# Mutations in a minibinder against a Malvaceae NAC protein

The target was a NAC domain-containing protein from Malvaceae.

Target sequence, possibly a single domain: MAAALVSDDNFLDEYENKALPIGYRFVPRDHELISFYLFNKIKGFQLPFDVIKNIDFYYLDPFHFSPCEFKHGRKNNEAYYFTKTKEIRSKMDRIERHTRNGYWKSCGKAEEIKHRDRIIGLKRLFVFHWRIPELGFGKWVMHEFSIHPTFLVPHPLLDEKIKAKIHRCVICRIVNRECSYGV

Starting binder sequence: MSKENEKKLSQVPGIRPSLNELDDLIEERAEDAEEEVIEEYAGLDMDNAREELKRLLGTEDVSDEEVEEFYDSKSEELKQAKKEASEKVIEEA

Modelled complex:
Amino acid sequence: MAAALVSDDNFLDEYENKALPIGYRFVPRDHELISFYLFNKIKGFQLPFDVIKNIDFYYLDPFHFSPCEFKHGRKNNEAYYFTKTKEIRSKMDRIERHTRNGYWKSCGKAEEIKHRDRIIGLKRLFVFHWRIPELGFGKWVMHEFSIHPTFLVPHPLLDEKIKAKIHRCVICRIVNRECSYGV
Amino acid sequence: MSKENEKKLSQVPGIRPSLNELDDLIEERAEDAEEEVIEEYAGLDMDNAREELKRLLGTEDVSDEEVEEFYDSKSEELKQAKKEASEKVIEEA
Repeated sequence: MAAALVSDDNFLDEYENKALPIGYRFVPRDHELISFYLFNKIKGFQLPFDVIKNIDFYYLDPFHFSPCEFKHGRKNNEAYYFTKTKEIRSKMDRIERHTRNGYWKSCGKAEEIKHRDRIIGLKRLFVFHWRIPELGFGKWVMHEFSIHPTFLVPHPLLDEKIKAKIHRCVICRIVNRECSYGV
Repeated sequence: MSKENEKKLSQVPGIRPSLNELDDLIEERAEDAEEEVIEEYAGLDMDNAREELKRLLGTEDVSDEEVEEFYDSKSEELKQAKKEASEKVIEEA
């Protein structure tokens, strides 16, 4: 539903490069992140309000992010980013995505995200671990959202080049569990 | 802001008025529940899962398949705790 509105409706161009109005927040549901934001990003469509920045998320350690500076979320400890994953072969559901000084380690299996009784995406929880164990883990957690391989039935993404772009493009919702701004 | 402009904004996915109290409370409780469980399970990885499984079973002989099943079961407990916390908020409303 939301994806159809975006693909055929120009009213969202009105919000390109606009600040989010006072009194509004960015609190997308999981299926909205996938079907509207991620899908339209992959197709190259403009998105309203520029609330999800495109960065090289896995190149940086998470202390370089400032989730507390993202003023539009439910709490002041979260932020959203578009990125592309590096292609890393994995034997199992365990996935590690390495940064300079640590790695994001997946916790459990990916959750399938449904909308209108269709599986449209995957949601995977990661916990950040410092490479030096004494520095610990768990201050930062992140959910990685991706398009489900089977959502692309029937047509436009049968091209292997397009499929590769889809599998690598993700949204990362990062949360600093120890960030405490007042109220 | 006119009611027509508010209606247009409400059609942008994920854009919500700041005072959507019920949805905010549900998500906040789910995040709080996730945080509480993460302390218990955030250190669980395949190496730690193997050692914990060895301890629980009283043997050094555990297969990779058994360790993966144990690890997956603990990850599902995290997801279940988040769901239960969200459902409790709904019941209390």

All structures and binding outcomes were computational predictions, not measurements.

## The binder's strand and first helix

When binder Ile15 to Pro was modeled, the complex was destabilized, and the starting design remained the baseline. Neither design docked reliably, so contacts offered no explanation, although proline generally fits strands poorly.

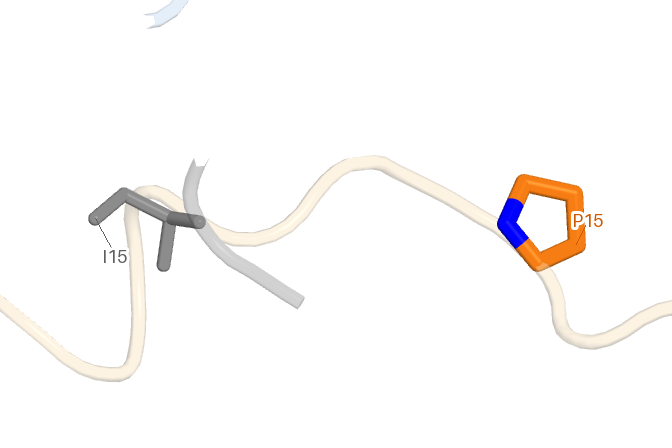
Ile15 to Pro, with the old binder overlaid on the new pose, the old side chain gray and the new orange; target residues, blue elsewhere, are too distant to appear. The close-ups each come from a single predicted structure, whose polar contacts are dashed; only those that persist from model to model count as bonds in the text.

The binding prediction for Ser18 to Asp with Tyr71 to Phe was a large gain, and this mutant became the baseline. The binder now adopted a defined pose. Asp18, in the loop after the strand, formed a backbone hydrogen bond with target Gly23 and a salt bridge with target Arg25. Phe71, in the fourth helix, lay against target Gly108 and Lys109. An acid complements arginine, and a flat ring suits the backbone exposed at glycine, but neither mutation was tested alone.

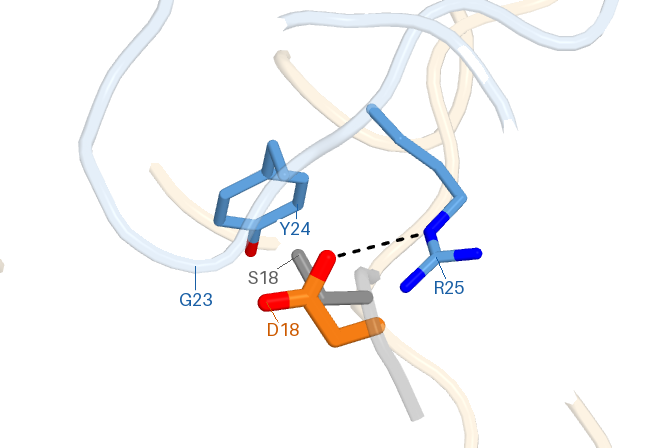
Ser18 to Asp beside target Gly23, Tyr24 and Arg25.

With Leu9 to Ile and Ile15 to Leu included, the binder was predicted to track the baseline closely, and neither was kept. Both side chains stayed on a largely aromatic target patch, although position 9 lost target Phe49 and position 15 lost target Tyr24. The patch apparently tolerated reshaped hydrophobic residues of the same size.

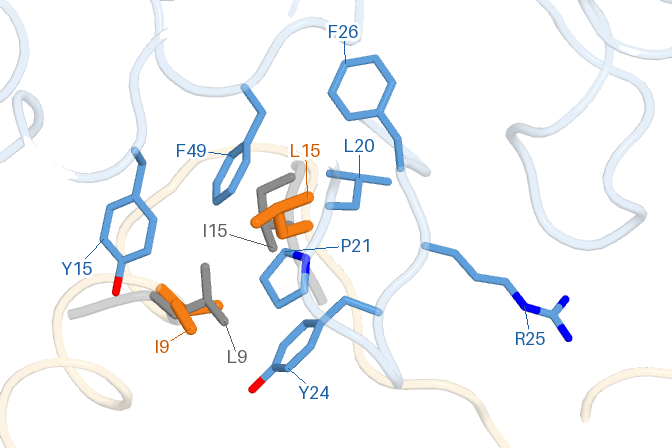
Leu9 to Ile and Ile15 to Leu among target Tyr15, Leu20, Tyr24, Phe26 and Phe49.

Modeling Glu6 to Leu in the first helix left the complex essentially unaffected, and the baseline stood. Leucine rested against target Tyr24, which glutamate had only grazed, but the added nonpolar contact brought no evident benefit.

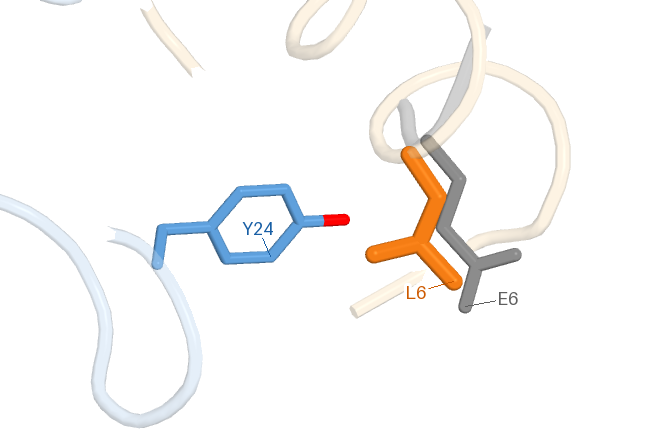
Glu6 to Leu next to target Tyr24.

## The central helices and nearby segments

For Glu35 to Asp, the predicted result was a large loss of binding, and glutamate was retained. From the second helix, Glu35 had formed salt bridges with target Lys75 and Arg177, whereas aspartate held only Arg177. Because the charge was unchanged, shorter reach was the likely cause.

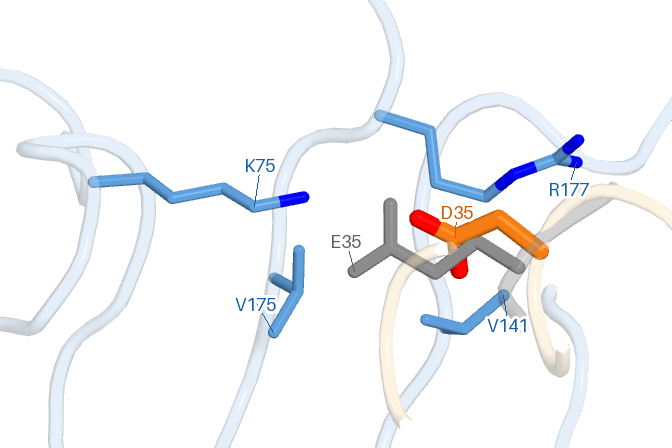
Glu35 to Asp near target Lys75, Val175 and Arg177.

A binder carrying Glu27 to Gln was expected to match the baseline, which stayed in place. Glutamine still touched target Arg74 but gave up the salt bridge, and binder Asp24 lost its pairing with target Arg25. These ion pairs appeared dispensable here.

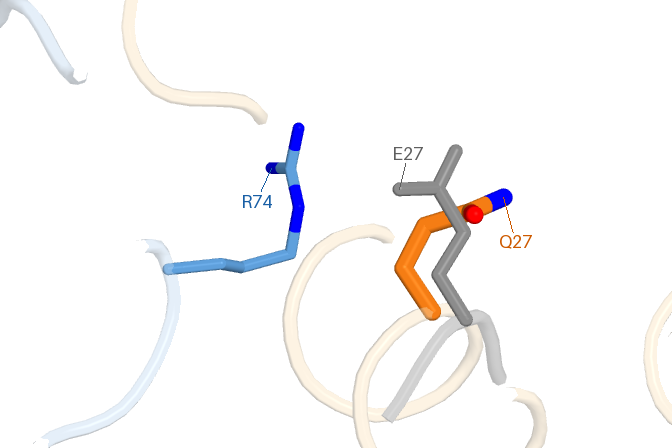
Glu27 to Gln beside target Arg74.

When Met46 to Asn was modeled in the third helix, the complex was strongly destabilized, and the mutation was dropped. Methionine had leaned on target Asp93, while asparagine hydrogen-bonded to target Arg94. In the adjoining binder loop, Leu44 lost its backbone hydrogen bond to target Gly108, and Asp45 its salt bridge to target Lys105. The longer, nonpolar methionine probably helped seat that loop.

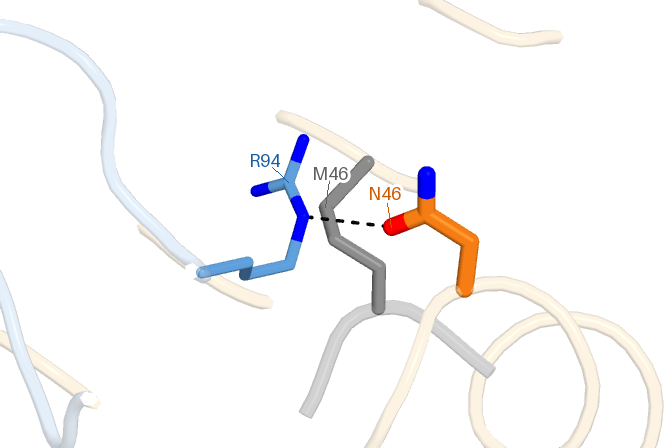
Met46 to Asn near target Arg94, with the old binder overlaid on the new pose.

The prediction for Arg16 to Met, Glu31 to Trp and Asp45 to Trp together was a large loss, leaving the baseline unchanged. The mutant could no longer be placed reliably. Previously, Arg16 had paired its backbone with target Arg25, Glu31 had formed salt bridges with target Arg74 and Arg173, and Asp45 had done so with target Lys105. Bulky rings may have suited these basic sites poorly, but the effects could not be separated.

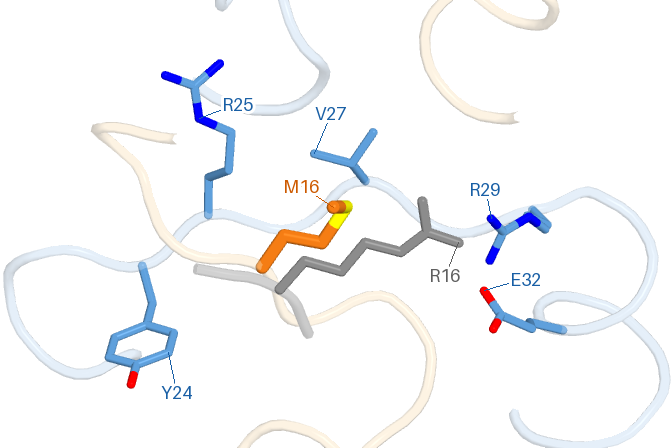
Arg16 to Met near target Arg25, Val27 and Arg29.

With Glu31 to Gln alone, the binder was predicted to outbind the baseline, and it took over that role. Glutamine gave up the arginine salt bridges and settled against target Arg74 and Lys75, while binder Phe71 gained contact with target Asp93. Glutamate had also sat close to target Glu78, so relieving that repulsion without adding bulk may have outweighed the lost bridges.

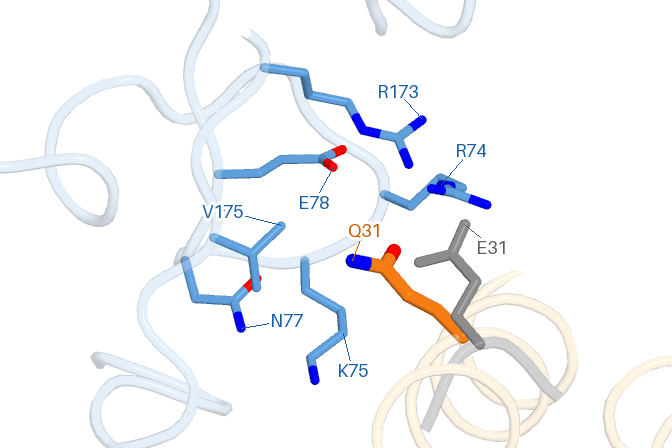
Glu31 to Gln among target Arg74, Lys75, Glu78 and Arg173.

## The fourth helix and the interface margins

When Glu21 to Lys and Lys82 to Arg were modeled, the complex was about as stable as before, and neither was adopted. Position 21 had no lasting target contact in either form. In the fourth helix, Lys82 had brushed target His143, whereas arginine sat near the like charge of target Lys123.

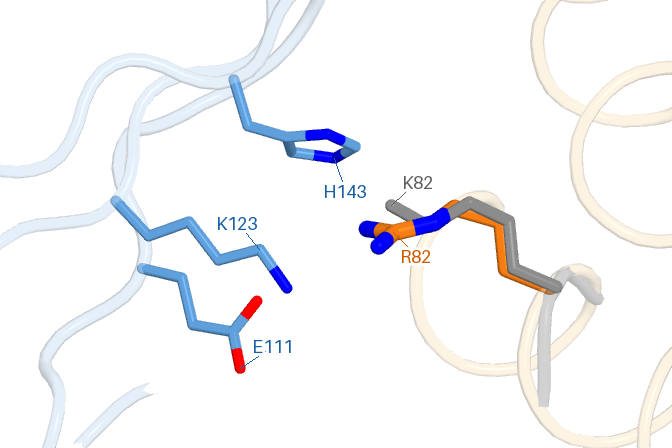
Lys82 to Arg near target Glu111, Lys123 and His143.

The computed outcome for Leu19 to Asp, Leu25 to Lys and Lys82 to Arg was a loss, so the baseline held. Arg82 formed a salt bridge with target Glu111 while remaining near target Lys123. Positions 19 and 25 did not steadily engage the target before or after, so the contacts did not explain the decline. Replacing leucines with charges may have disturbed the binder's own packing.

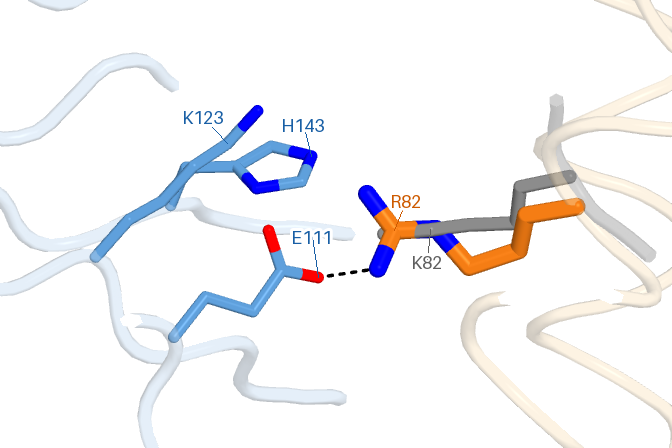
Lys82 to Arg in the triple mutant, with target Glu111, Lys123 and His143.

With Asn5 to Met and Tyr41 to Trp included, the binder was expected to fall far below the baseline, and both were discarded. Met5 made fuller contact with target Tyr15, while position 41 merely shifted a glancing contact from target Cys107 to Gly108. Nearby, binder Ala42 lost target Val127, and binder Leu44 lost its backbone bond to target Gly108. The larger ring may have displaced this loop, though it was not tested separately.

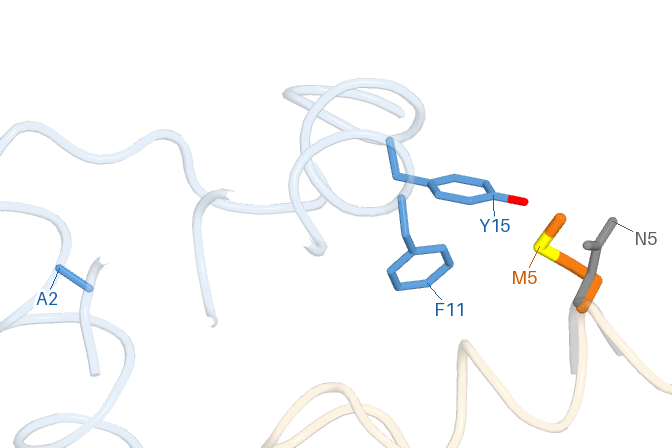
Asn5 to Met near target Ala2, Phe11 and Tyr15.

Modeling Leu25 to Lys by itself left the complex largely unaffected, and it was not carried forward. Neither side chain held a target contact. This pointed toward Leu19 to Asp, or the combination, as the source of the earlier triple mutant's loss.

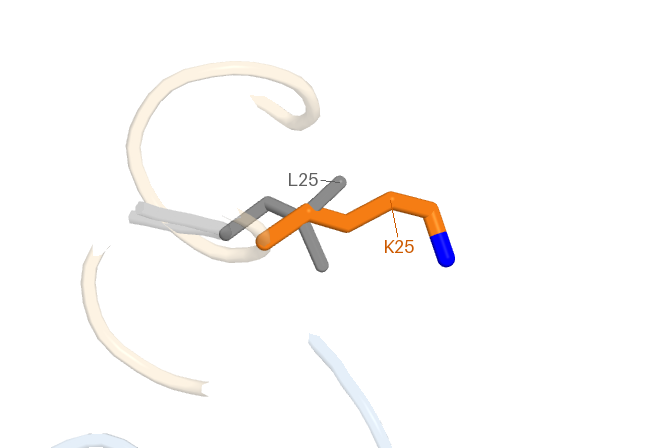
Leu25 to Lys, with no target residue near enough to draw.

The binding prediction for Ile15 to Met, Arg29 to Gln and Tyr41 to Glu was a large loss, and none was kept. No dependable binding mode remained. Ile15 had nestled among target Leu20, Tyr24, Phe26 and Phe49, whereas binder Arg29 and Tyr41 had made little or no contact. Flexible methionine may have fitted that patch less well, but the other mutations could also have contributed.

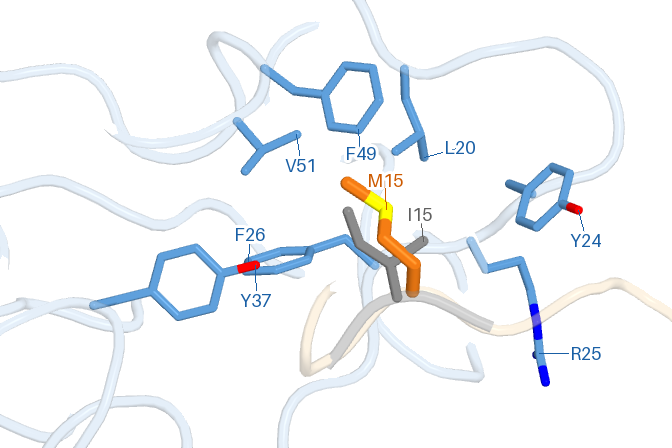
Ile15 to Met among target Leu20, Tyr24, Phe26 and Phe49.

Carrying Glu65 to Asp, Ala81 to Glu and Lys82 to Arg, all in the fourth helix, the binder was predicted to outbind the baseline and replaced it. Positions 65 and 81 stayed out of steady contact. Arg82 paired with target Glu111 and lay against target Leu125, despite nearby target Lys123. Binder Glu35 gained a hydrogen bond to target His143, and binder Leu78 reached target Cys107. Since Arg82 had also appeared in neutral and losing mutants, it could not be credited alone.

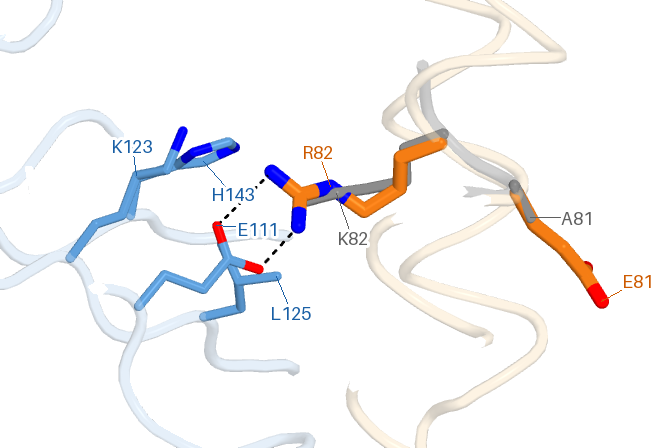
Lys82 to Arg and Ala81 to Glu, with target Glu111, Lys123, Leu125 and His143.

When Glu27 to Gln, Glu35 to Gln and Leu78 to Gln were modeled, the complex was severely destabilized, and the baseline was retained. The mutant lacked a defined pose. Glu35 had engaged target His143, Arg173, Val175 and Arg177, and Leu78 had covered target Cys107. Glu27 had only skimmed target Arg74, and its mutation had earlier been neutral, so the lost charge at 35 or added polarity at 78 seemed likelier causes.

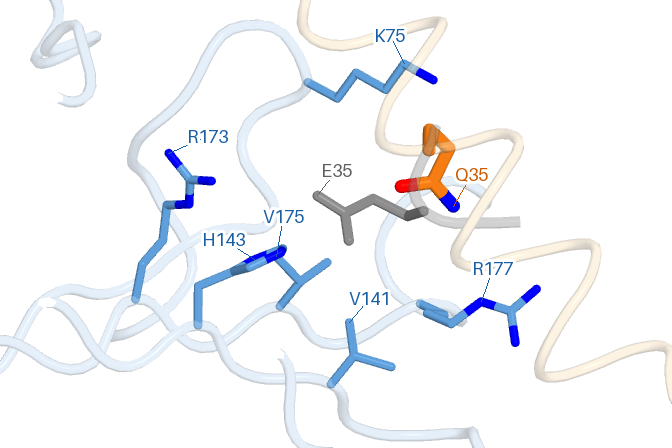
Glu35 to Gln near target His143, Arg173, Val175 and Arg177.

## The whole interface

The best design combined Ser18 to Asp, Glu31 to Gln, Glu65 to Asp, Tyr71 to Phe, Ala81 to Glu and Lys82 to Arg. It had a confidently modeled interface and was predicted to bind far better than the start.

Final binder sequence: MSKENEKKLSQVPGIRPDLNELDDLIEERAQDAEEEVIEEYAGLDMDNAREELKRLLGTEDVSDDEVEEFFDSKSEELKQERKEASEKVIEEA

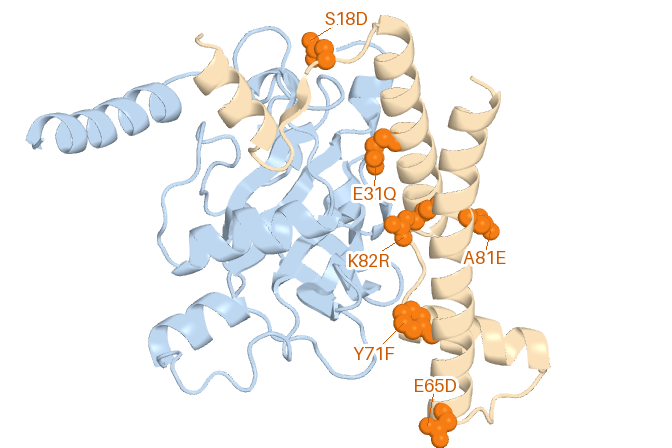
The final complex, with the target pale blue, the binder pale orange and side chains that differ from the start as orange spheres.

The predictions favored branched hydrophobic residues at binder positions 9 and 15 against the target's aromatic patch, with backbone pairing along target Gly23 to Val27. They favored Asp18 and Phe71 as a pair, facing target Arg25 and Gly108 respectively. At the target's basic surface, they preferred a long acid at binder position 35 but a neutral amide at 31, near target Glu78. Methionine suited position 46, and Arg82 was favored in company with Asp65 and Glu81.

The predictions disfavored proline at 15, a shorter acid at 35 and asparagine at 46. Combinations that introduced tryptophan at 31, 41 or 45, charge at 19, or glutamine at 35 and 78 also fared poorly, as did the mutants that broke the backbone bond between binder Leu44 and target Gly108.